Interviewer: This site on an ACT domain-containing protein from Pseudomonadota sets a mixed chemical problem: a helix bearing both greasy and charged side chains lies beside a strand whose backbone offers hydrogen bonds. How does a nanobody cover both?

The target is: MAAHAAASAQAESSLSRPTSYRALFYVTGVADPGLLPRLIEPVAKMGHVPTRVHASRESGDGSEVAVDLRLKGVNRRTAQLVEHALRATVGVRQVIAVVEPED

The starting nanobody is: EVKLVESGGGLVQPGGSLRLSCAASGGTGILIYAGWYRQTPGKQRDLVADIFSTGRTSYGDSVKGRFTISRDNTKNTVYLQMNSLKPEDTAVYYCARLEERPSGDTITLEAYWGQGTQVTVSS

The two are predicted to dock like this:
């Protein structure tokens, strides 16, 4: 009886979790004209389009770029898959992901 | 204020064809990415076809060889030619675009979506 009550409380807490997240991906990599399309491609294949992509040069010699890539309306698993796909993209050095409930 | 106007949907018999259009107005006209997505009630949105500024295209497995995405830069329009339509192609079709917003020495892309156009394939 006690184990059932504890499991029920855990299940109710899990059921109250948000199902929709926004994700911010901070990407650094080599500045070349194919980088942005290569970042977008895996996200599009998962059925998502970034709500915004912002790119700026980060080094004094212009060899590196920083990209802020934003998603809305995804679940936590999708955000994890996107992060892994971005890390695997040719020309990417680092990816930092921030994933938050939309409300 | 960028607006996307989708057209070309409707009812068609199996084996038929439709051409969807997605015309953009009010933007810079600098297209980085455009895609057609489709969704049926209760299911997640699927990529149908997309095209990048580089000319690269890709297609969902179920539509390869039957659908062709193309663009006309002079009209700011992206097309989806759908041939050999099947009942399982029935869905609401959405276009999405990532357009460049110039900002000095940075690049910003913003996403825009159409409202959707119904495609129904049935006898």
């Amino acid at each position: 009886m006690a184990a059932h009550a504890a499991a029920s409380a855990q299940a109710e807490s899990s059921l109250s979790r948000p199902t929709s997240y926004r994700a911010l991906f901070y990407v650094t990599g080599v500045a070349d004209p194919g980088l942005l399309p290569r970042l977008i491609e895996p996200v599009a294949k998962m059925g998502h389009v970034p709500t915004r992509v912002h790119a700026s040069r980060e080094s004094g010699d212009g060899s590196e770029v920083a990209v802020d890539l934003r998603l809305k309306g995804v679940n936590r698993r999708t955000a994890q898959l996107v992060e892994h796909a971005l890390r695997a993209t040719v020309g990417v050095r680092q990816v930092i992901a921030v994933v938050e409930p939309e409300d | 204020e960028v607006k996307l106007v989708e057209s070309g949907g409707g009812l068609v018999q199996p084996g038929g064809s439709l051409r969807l259009s997605c015309a953009a107005s009010g933007g810079t006209g600098i297209l980085i990415y455009a895609g057609w997505y489709r969704q049926t009630p209760g299911k997640q949105r699927d990529l149908v076809a997309d095209i990048f500024s580089t000319g690269r295209t890709s297609y969902g497995d179920s539509v390869k060889g039957r659908f062709t995405i193309s663009r006309d830069n002079t009209k700011n329009t992206v097309y989806l030619q759908m041939n050999s339509l099947k009942p399982e192609d029935t869905a609401v079709y959405y276009c999405a675009r990532l357009e460049e917003r110039p900002s000095g020495d940075t690049i910003t892309l913003e996403a825009y979506w159409g409202q959707g156009t119904q495609v129904t394939v049935s006898s």

Designer: Its CDR3 loop pairs backbone to backbone with target Thr51, Val53 and Ala55. CDR2 meets the helix around target Ile40 and Glu41, while framework aromatics cover target Val49. All structures here are modelled, and every effect on binding comes from calculation rather than experiment.

Interviewer: What does Ser58→Asn in the binder's CDR2 do?

Designer: Predicted affinity rises. Serine has no steady partner, whereas asparagine donates a hydrogen bond to target Glu41, probably because its longer side chain reaches the carboxylate. This variant becomes the incumbent, the best design so far, on which mutations are made and against which they are judged.

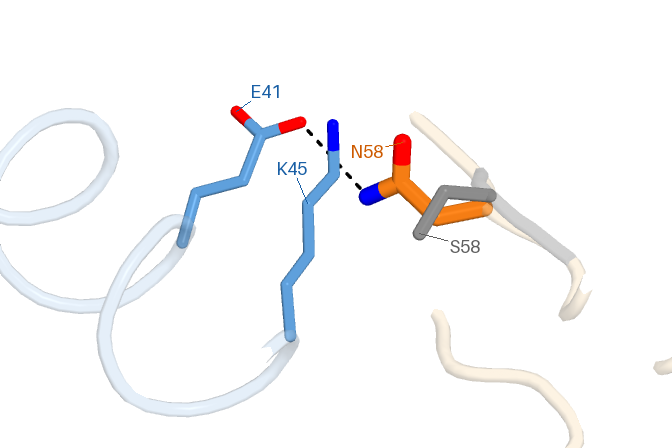
Ser58→Asn near target Glu41 and Lys45, with the old side chain gray, the new one orange and target residues blue. Each close-up shows one of several predicted models, with close polar atoms joined by dashes; the text counts only contacts that most of the models share.

Interviewer: And Leu109→Phe with Glu110→Tyr, in CDR3?

Designer: The pair is computed to be highly unfavorable. Binder Leu109 pairs with the backbone of target Val53 and rests against that residue, while binder Glu110 only grazes target Thr51. The variant has no reliable placement. Two rings may crowd the paired strands, but neither can be blamed individually.

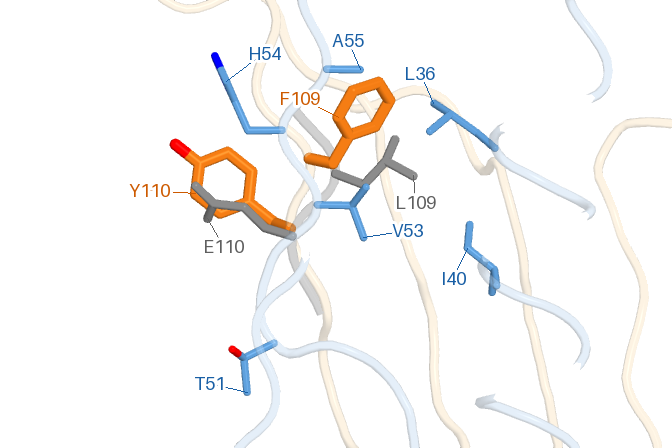
Leu109→Phe and Glu110→Tyr laid onto the incumbent's pose, with target Leu36, Ile40, Thr51 and Val53 to Ala55.

Interviewer: What about Phe52→Leu in CDR2 with Leu98→Val in CDR3?

Designer: Predicted binding is much weaker. In the incumbent, Phe52 covers target Pro37, Ile40 and Glu41, and Leu98 spans target Ile40 and Val49. Shrinking both side chains plausibly leaves nonpolar surface uncovered, though no dependable complex emerges to show it.

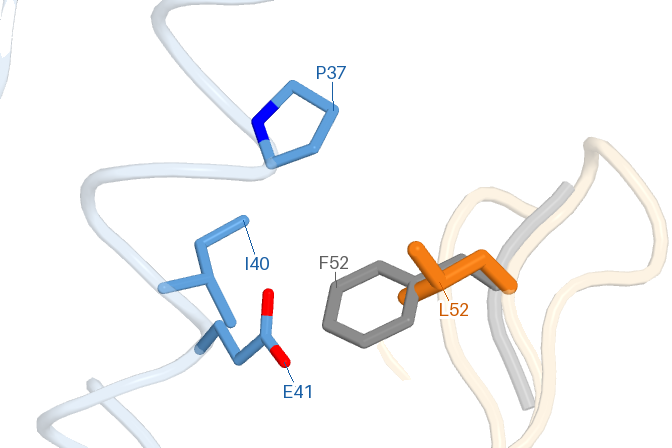
Phe52→Leu laid onto the incumbent's pose, beside target Pro37, Ile40 and Glu41.

Interviewer: How does Leu98→Phe with Thr106→Asp fare?

Designer: It underperforms in silico. The ring keeps target Ile40 and Val49 and adds Pro50 and Val53, while the aspartate in CDR3 touches target His54 and Ser56 as threonine does. The contacts don't explain the loss, but they show that touching more need not mean fitting better.

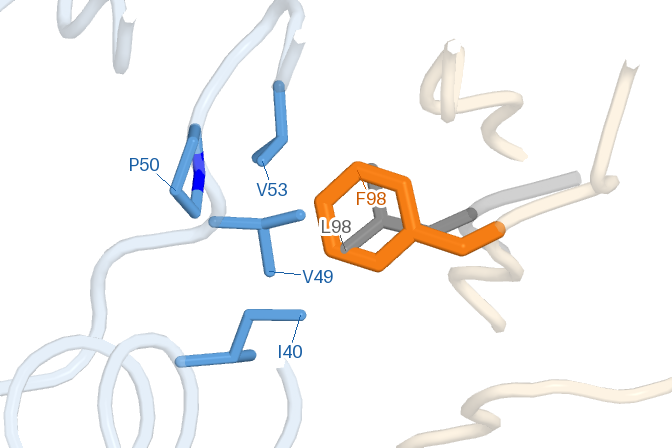
Leu98→Phe among target Ile40, Val49, Pro50 and Val53.

Interviewer: And Leu98→Met alone?

Designer: Predicted affinity falls. Methionine keeps target Val49 but trades Ile40 for Pro50, and binder Thr108 loses touch with target Arg52. The flexible, unbranched chain seems less able than leucine to bridge the target's helix and loop.

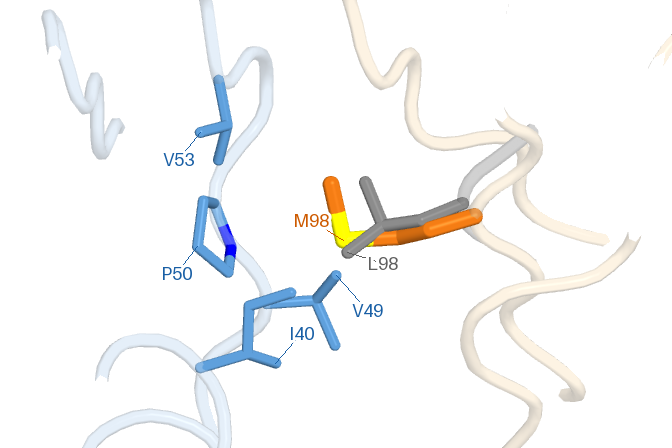
Leu98→Met with target Ile40, Val49, Pro50 and Val53.

Interviewer: What does Phe52→Leu do by itself?

Designer: It is computed to be unfavorable. Leucine holds none of the ring's helix contacts steadily, the binder shifts, and its Leu47 leaves target Lys45. A broad aromatic face apparently suits this patch. The loss is smaller than with Leu98→Val included, suggesting that valine adds its own harm.

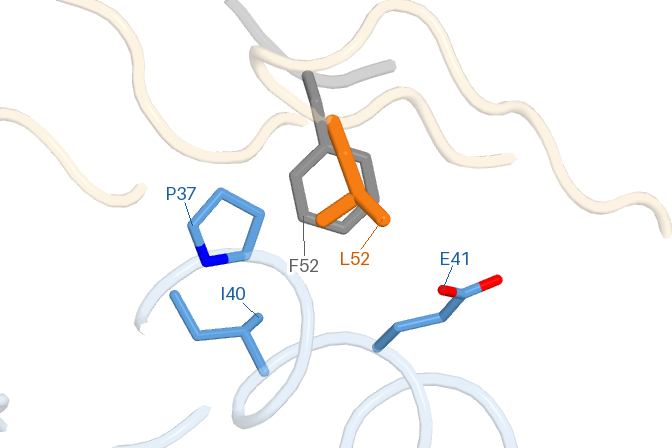
Phe52→Leu beside target Pro37, Ile40 and Glu41.

Interviewer: Suppose Asn58→Arg comes with Asp105→Trp.

Designer: Predicted affinity falls steeply. The incumbent's Asn58 hydrogen-bonds to target Glu41, and its CDR3 residue Asp105 skims target Ala55, Ser56 and Arg57. Both replacements are much bulkier, but with the variant's position uncertain, their effects cannot be separated.

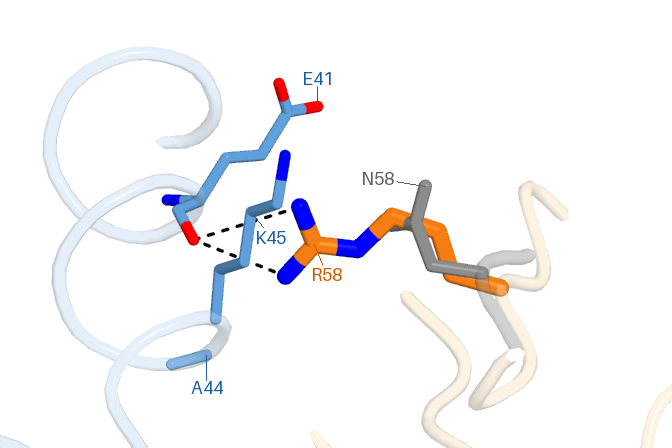
Asn58→Arg near target Glu41, Ala44 and Lys45.

Interviewer: What happens with Leu98→Arg?

Designer: Predicted binding is far weaker, and no clear docking arrangement remains. Leucine lies against target Ile40 and Val49, whose hydrocarbon side chains would probably give a charged group nothing in return for shedding its water.

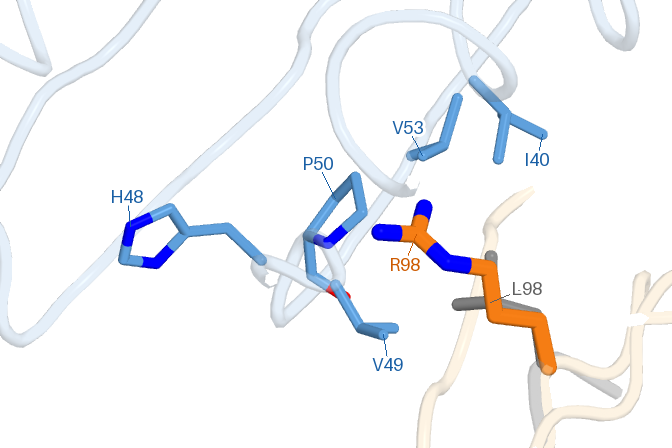
Leu98→Arg laid onto the incumbent's pose, with target Ile40, His48, Val49, Pro50 and Val53.

Interviewer: And Leu98→Tyr together with Ala111→Pro?

Designer: That variant underperforms badly in silico, with no trustworthy pose. Binder Ala111, in CDR3, shares a backbone hydrogen bond with target Thr51. Proline lacks an amide hydrogen and may disrupt that pairing, while tyrosine brings bulk and a hydroxyl to leucine's nonpolar patch. Either could be responsible.

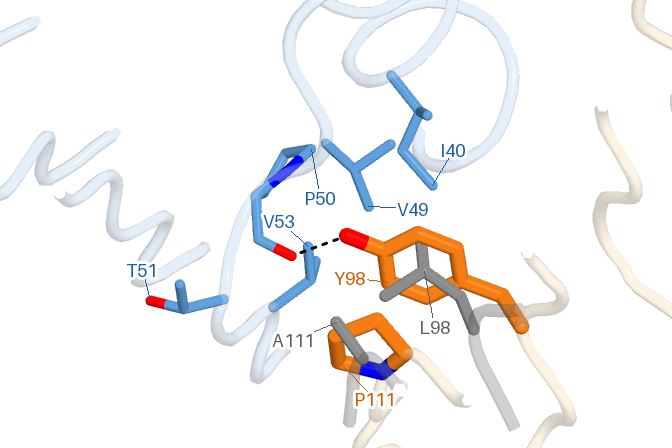
Leu98→Tyr and Ala111→Pro with target Ile40, Val49, Pro50, Thr51 and Val53.

Interviewer: How about Pro102→Arg in CDR3?

Designer: It outperforms the incumbent in silico and is carried forward alongside Asn58. Neither proline nor arginine makes a lasting contact with the target, so the contacts offer no explanation. Altered loop flexibility or long-range electrostatics are only possibilities.

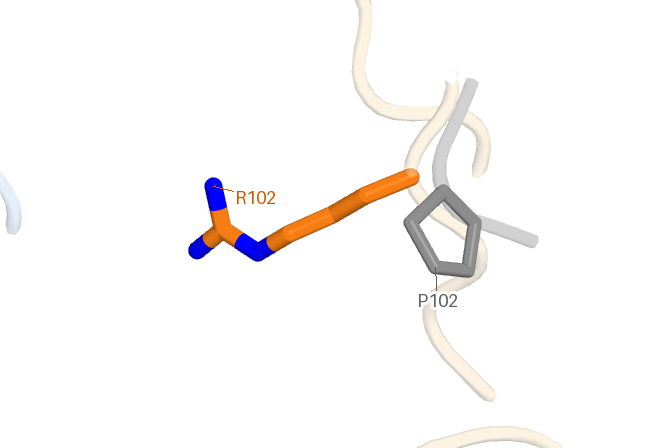
Pro102→Arg, with no target residue close enough to draw.

Interviewer: What does Ala111→Leu do to this incumbent?

Designer: Predicted affinity falls sharply. Alanine sits against target Thr51 as well as pairing with its backbone, and the leucine variant cannot be placed with confidence. There may be room for little more than a methyl group when the strands lie together.

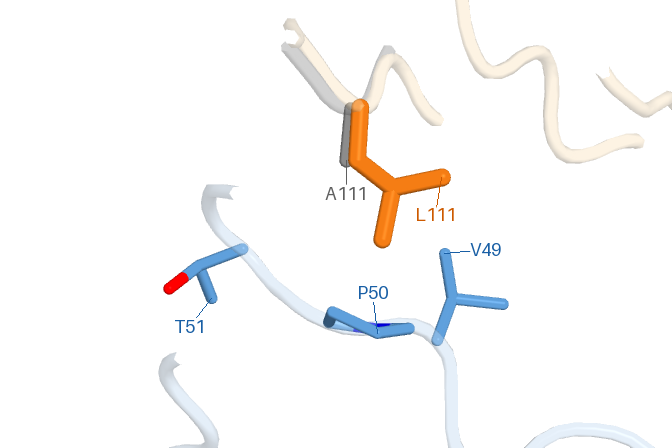
Ala111→Leu laid onto the incumbent's pose, by target Val49, Pro50 and Thr51.

Interviewer: And Asn58→Arg on its own?

Designer: It is computed to be strongly unfavorable. Asparagine bonds to target Glu41 and here also leans on target Lys45. With arginine the binder docks differently, forming a salt bridge to target Glu83 and a hydrogen bond to the backbone of target Ala97. Arginine may be too long for the original spot, or be repelled by that lysine.

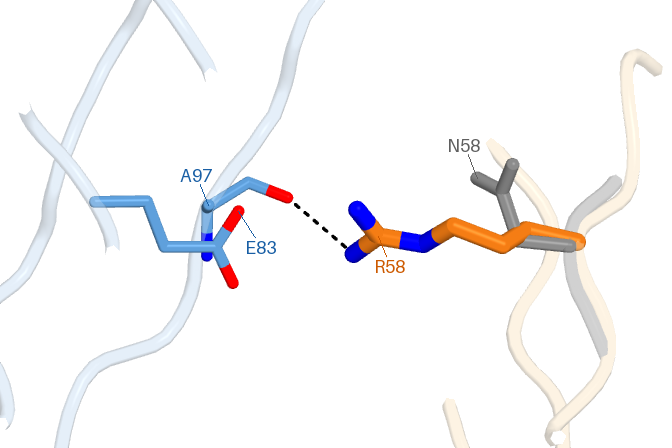
Asn58→Arg with target Glu83 and Ala97, the old binder laid onto the new pose.

Interviewer: What about Leu98→Ile?

Designer: Predicted binding is much weaker, and leucine's fit against target Ile40 and Val49 gives way to an unresolved complex. The two residues are isomers, but isoleucine branches nearer the backbone, as valine does. Shape therefore seems to matter here beyond hydrophobicity.

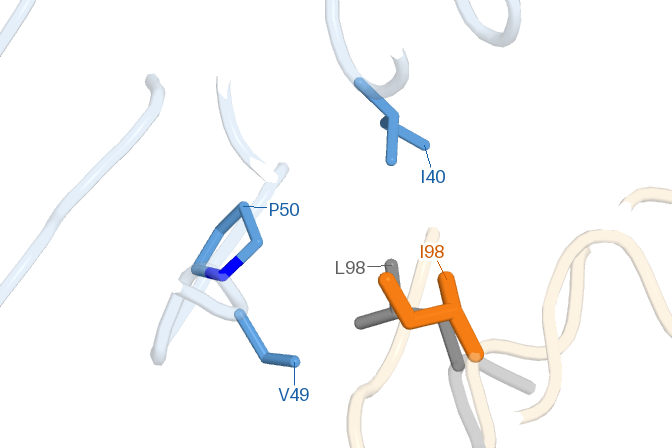
Leu98→Ile beside target Ile40, Val49 and Pro50.

Interviewer: How do Thr106→Leu and Leu109→Val fare together?

Designer: They underperform by a wide margin in silico, leaving no credible pose. In the incumbent, Thr106 touches target His54 and Leu109 pairs with target Val53. Valine could offer the same backbone bond, so side-chain fit at either position is the likelier trouble.

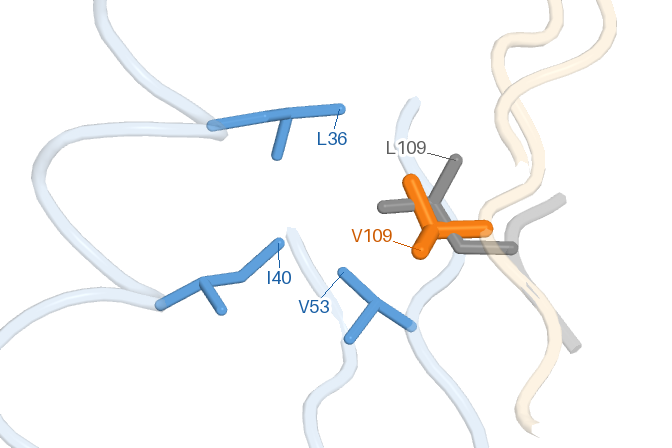
Leu109→Val with target Leu36, Ile40 and Val53.

Interviewer: And Ile32→Phe in CDR1 with Thr108→Asp in CDR3?

Designer: Predicted affinity rises greatly, and both mutations join the incumbent. Isoleucine has no steady contact, but phenylalanine reaches target Leu36, Pro37 and Ile40. Aspartate keeps threonine's hydrogen bond to target His54 and rests on that residue instead of target Arg52. Binder Ile107 gains contact with target Leu36, while target Lys45 is no longer close to binder Asn58 or the like-charged binder Arg56. Fuller burial of the helix and less repulsion may both help, but neither mutation can take sole credit.

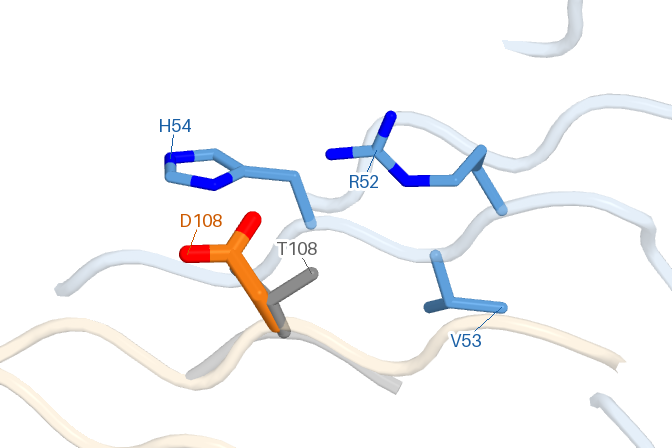
Thr108→Asp beside target Arg52, Val53 and His54.

Interviewer: What comes of Arg56→Ser with Asp105→Pro?

Designer: The combination is computed to be very unfavorable. The incumbent's Arg56, in CDR2, forms a salt bridge with target Glu41, and its Asp105 now pairs with the backbone of target Arg57. Neither replacement holds a steady contact, and the binder sits differently, plausibly because it loses anchors on both helix and strand.

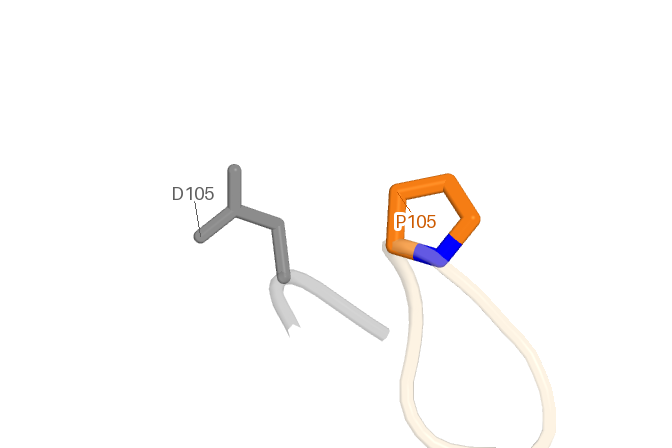
Asp105→Pro, the old binder laid onto the new pose, with no target residue near enough to draw.

Interviewer: And Tyr33→Met in CDR1 with Ala96→Leu in CDR3?

Designer: Predicted binding is far weaker. Tyrosine only brushes target Ile40, Ala44 and Val49, and methionine brushes the first two. Leucine presses on target Val49, which alanine scarcely reaches. Binder Tyr37 gains a hydrogen bond to the backbone of target Ala44, and binder Leu109 reaches target Ile40. However, binder Leu98 loses target Ile40 and Val49, binder Leu47 loses target Ala44, and binder Lys64 nears the like-charged target Lys45. The new leucine may displace Leu98, though the methionine could contribute too.

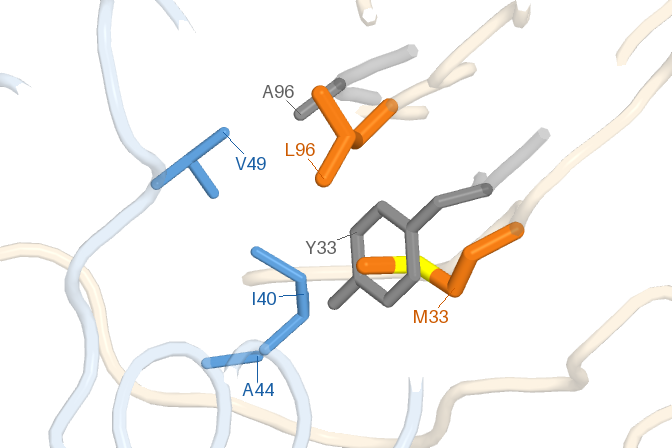
Tyr33→Met and Ala96→Leu with target Ile40, Ala44 and Val49.

Interviewer: Which design ranks highest overall?

Designer: The one carrying Ile32→Phe, Ser58→Asn, Pro102→Arg and Thr108→Asp. Its predicted binding is far stronger than the starting nanobody's, and its interface is modelled with confidence.

Its sequence is: EVKLVESGGGLVQPGGSLRLSCAASGGTGILFYAGWYRQTPGKQRDLVADIFSTGRTNYGDSVKGRFTISRDNTKNTVYLQMNSLKPEDTAVYYCARLEERRSGDTIDLEAYWGQGTQVTVSS

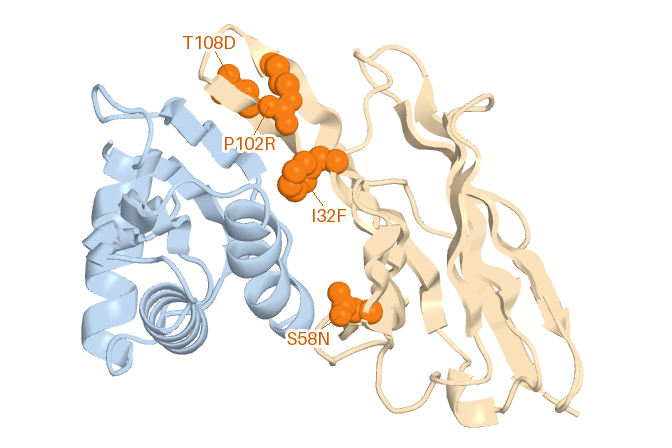
The whole final complex, target pale blue and binder pale orange, with side chains that differ from the start as orange spheres.

Interviewer: So what does this target want from a binder?

Designer: The predictions favor aromatic faces at binder positions 32 and 52 over the helix, and leucine specifically at 98, between target Ile40 and Val49. Binder Arg56 and Asn58 supply a charge and a hydrogen bond for target Glu41, while binder Tyr37 and Trp113 cover target Val49. Along the strand, they favor backbone pairing through binder residues 105, 107, 109 and 111, with leucine at 109, a small alanine at 111, and a hydrogen-bonding partner for target His54 at 108. The evidence for positions 32, 56, 108 and 109 comes only from paired mutations.

The predictions argue against charge or altered shape at binder position 98, a smaller side chain at 52, arginine at 58, bulk at 111 and, more tentatively, proline where the backbones pair.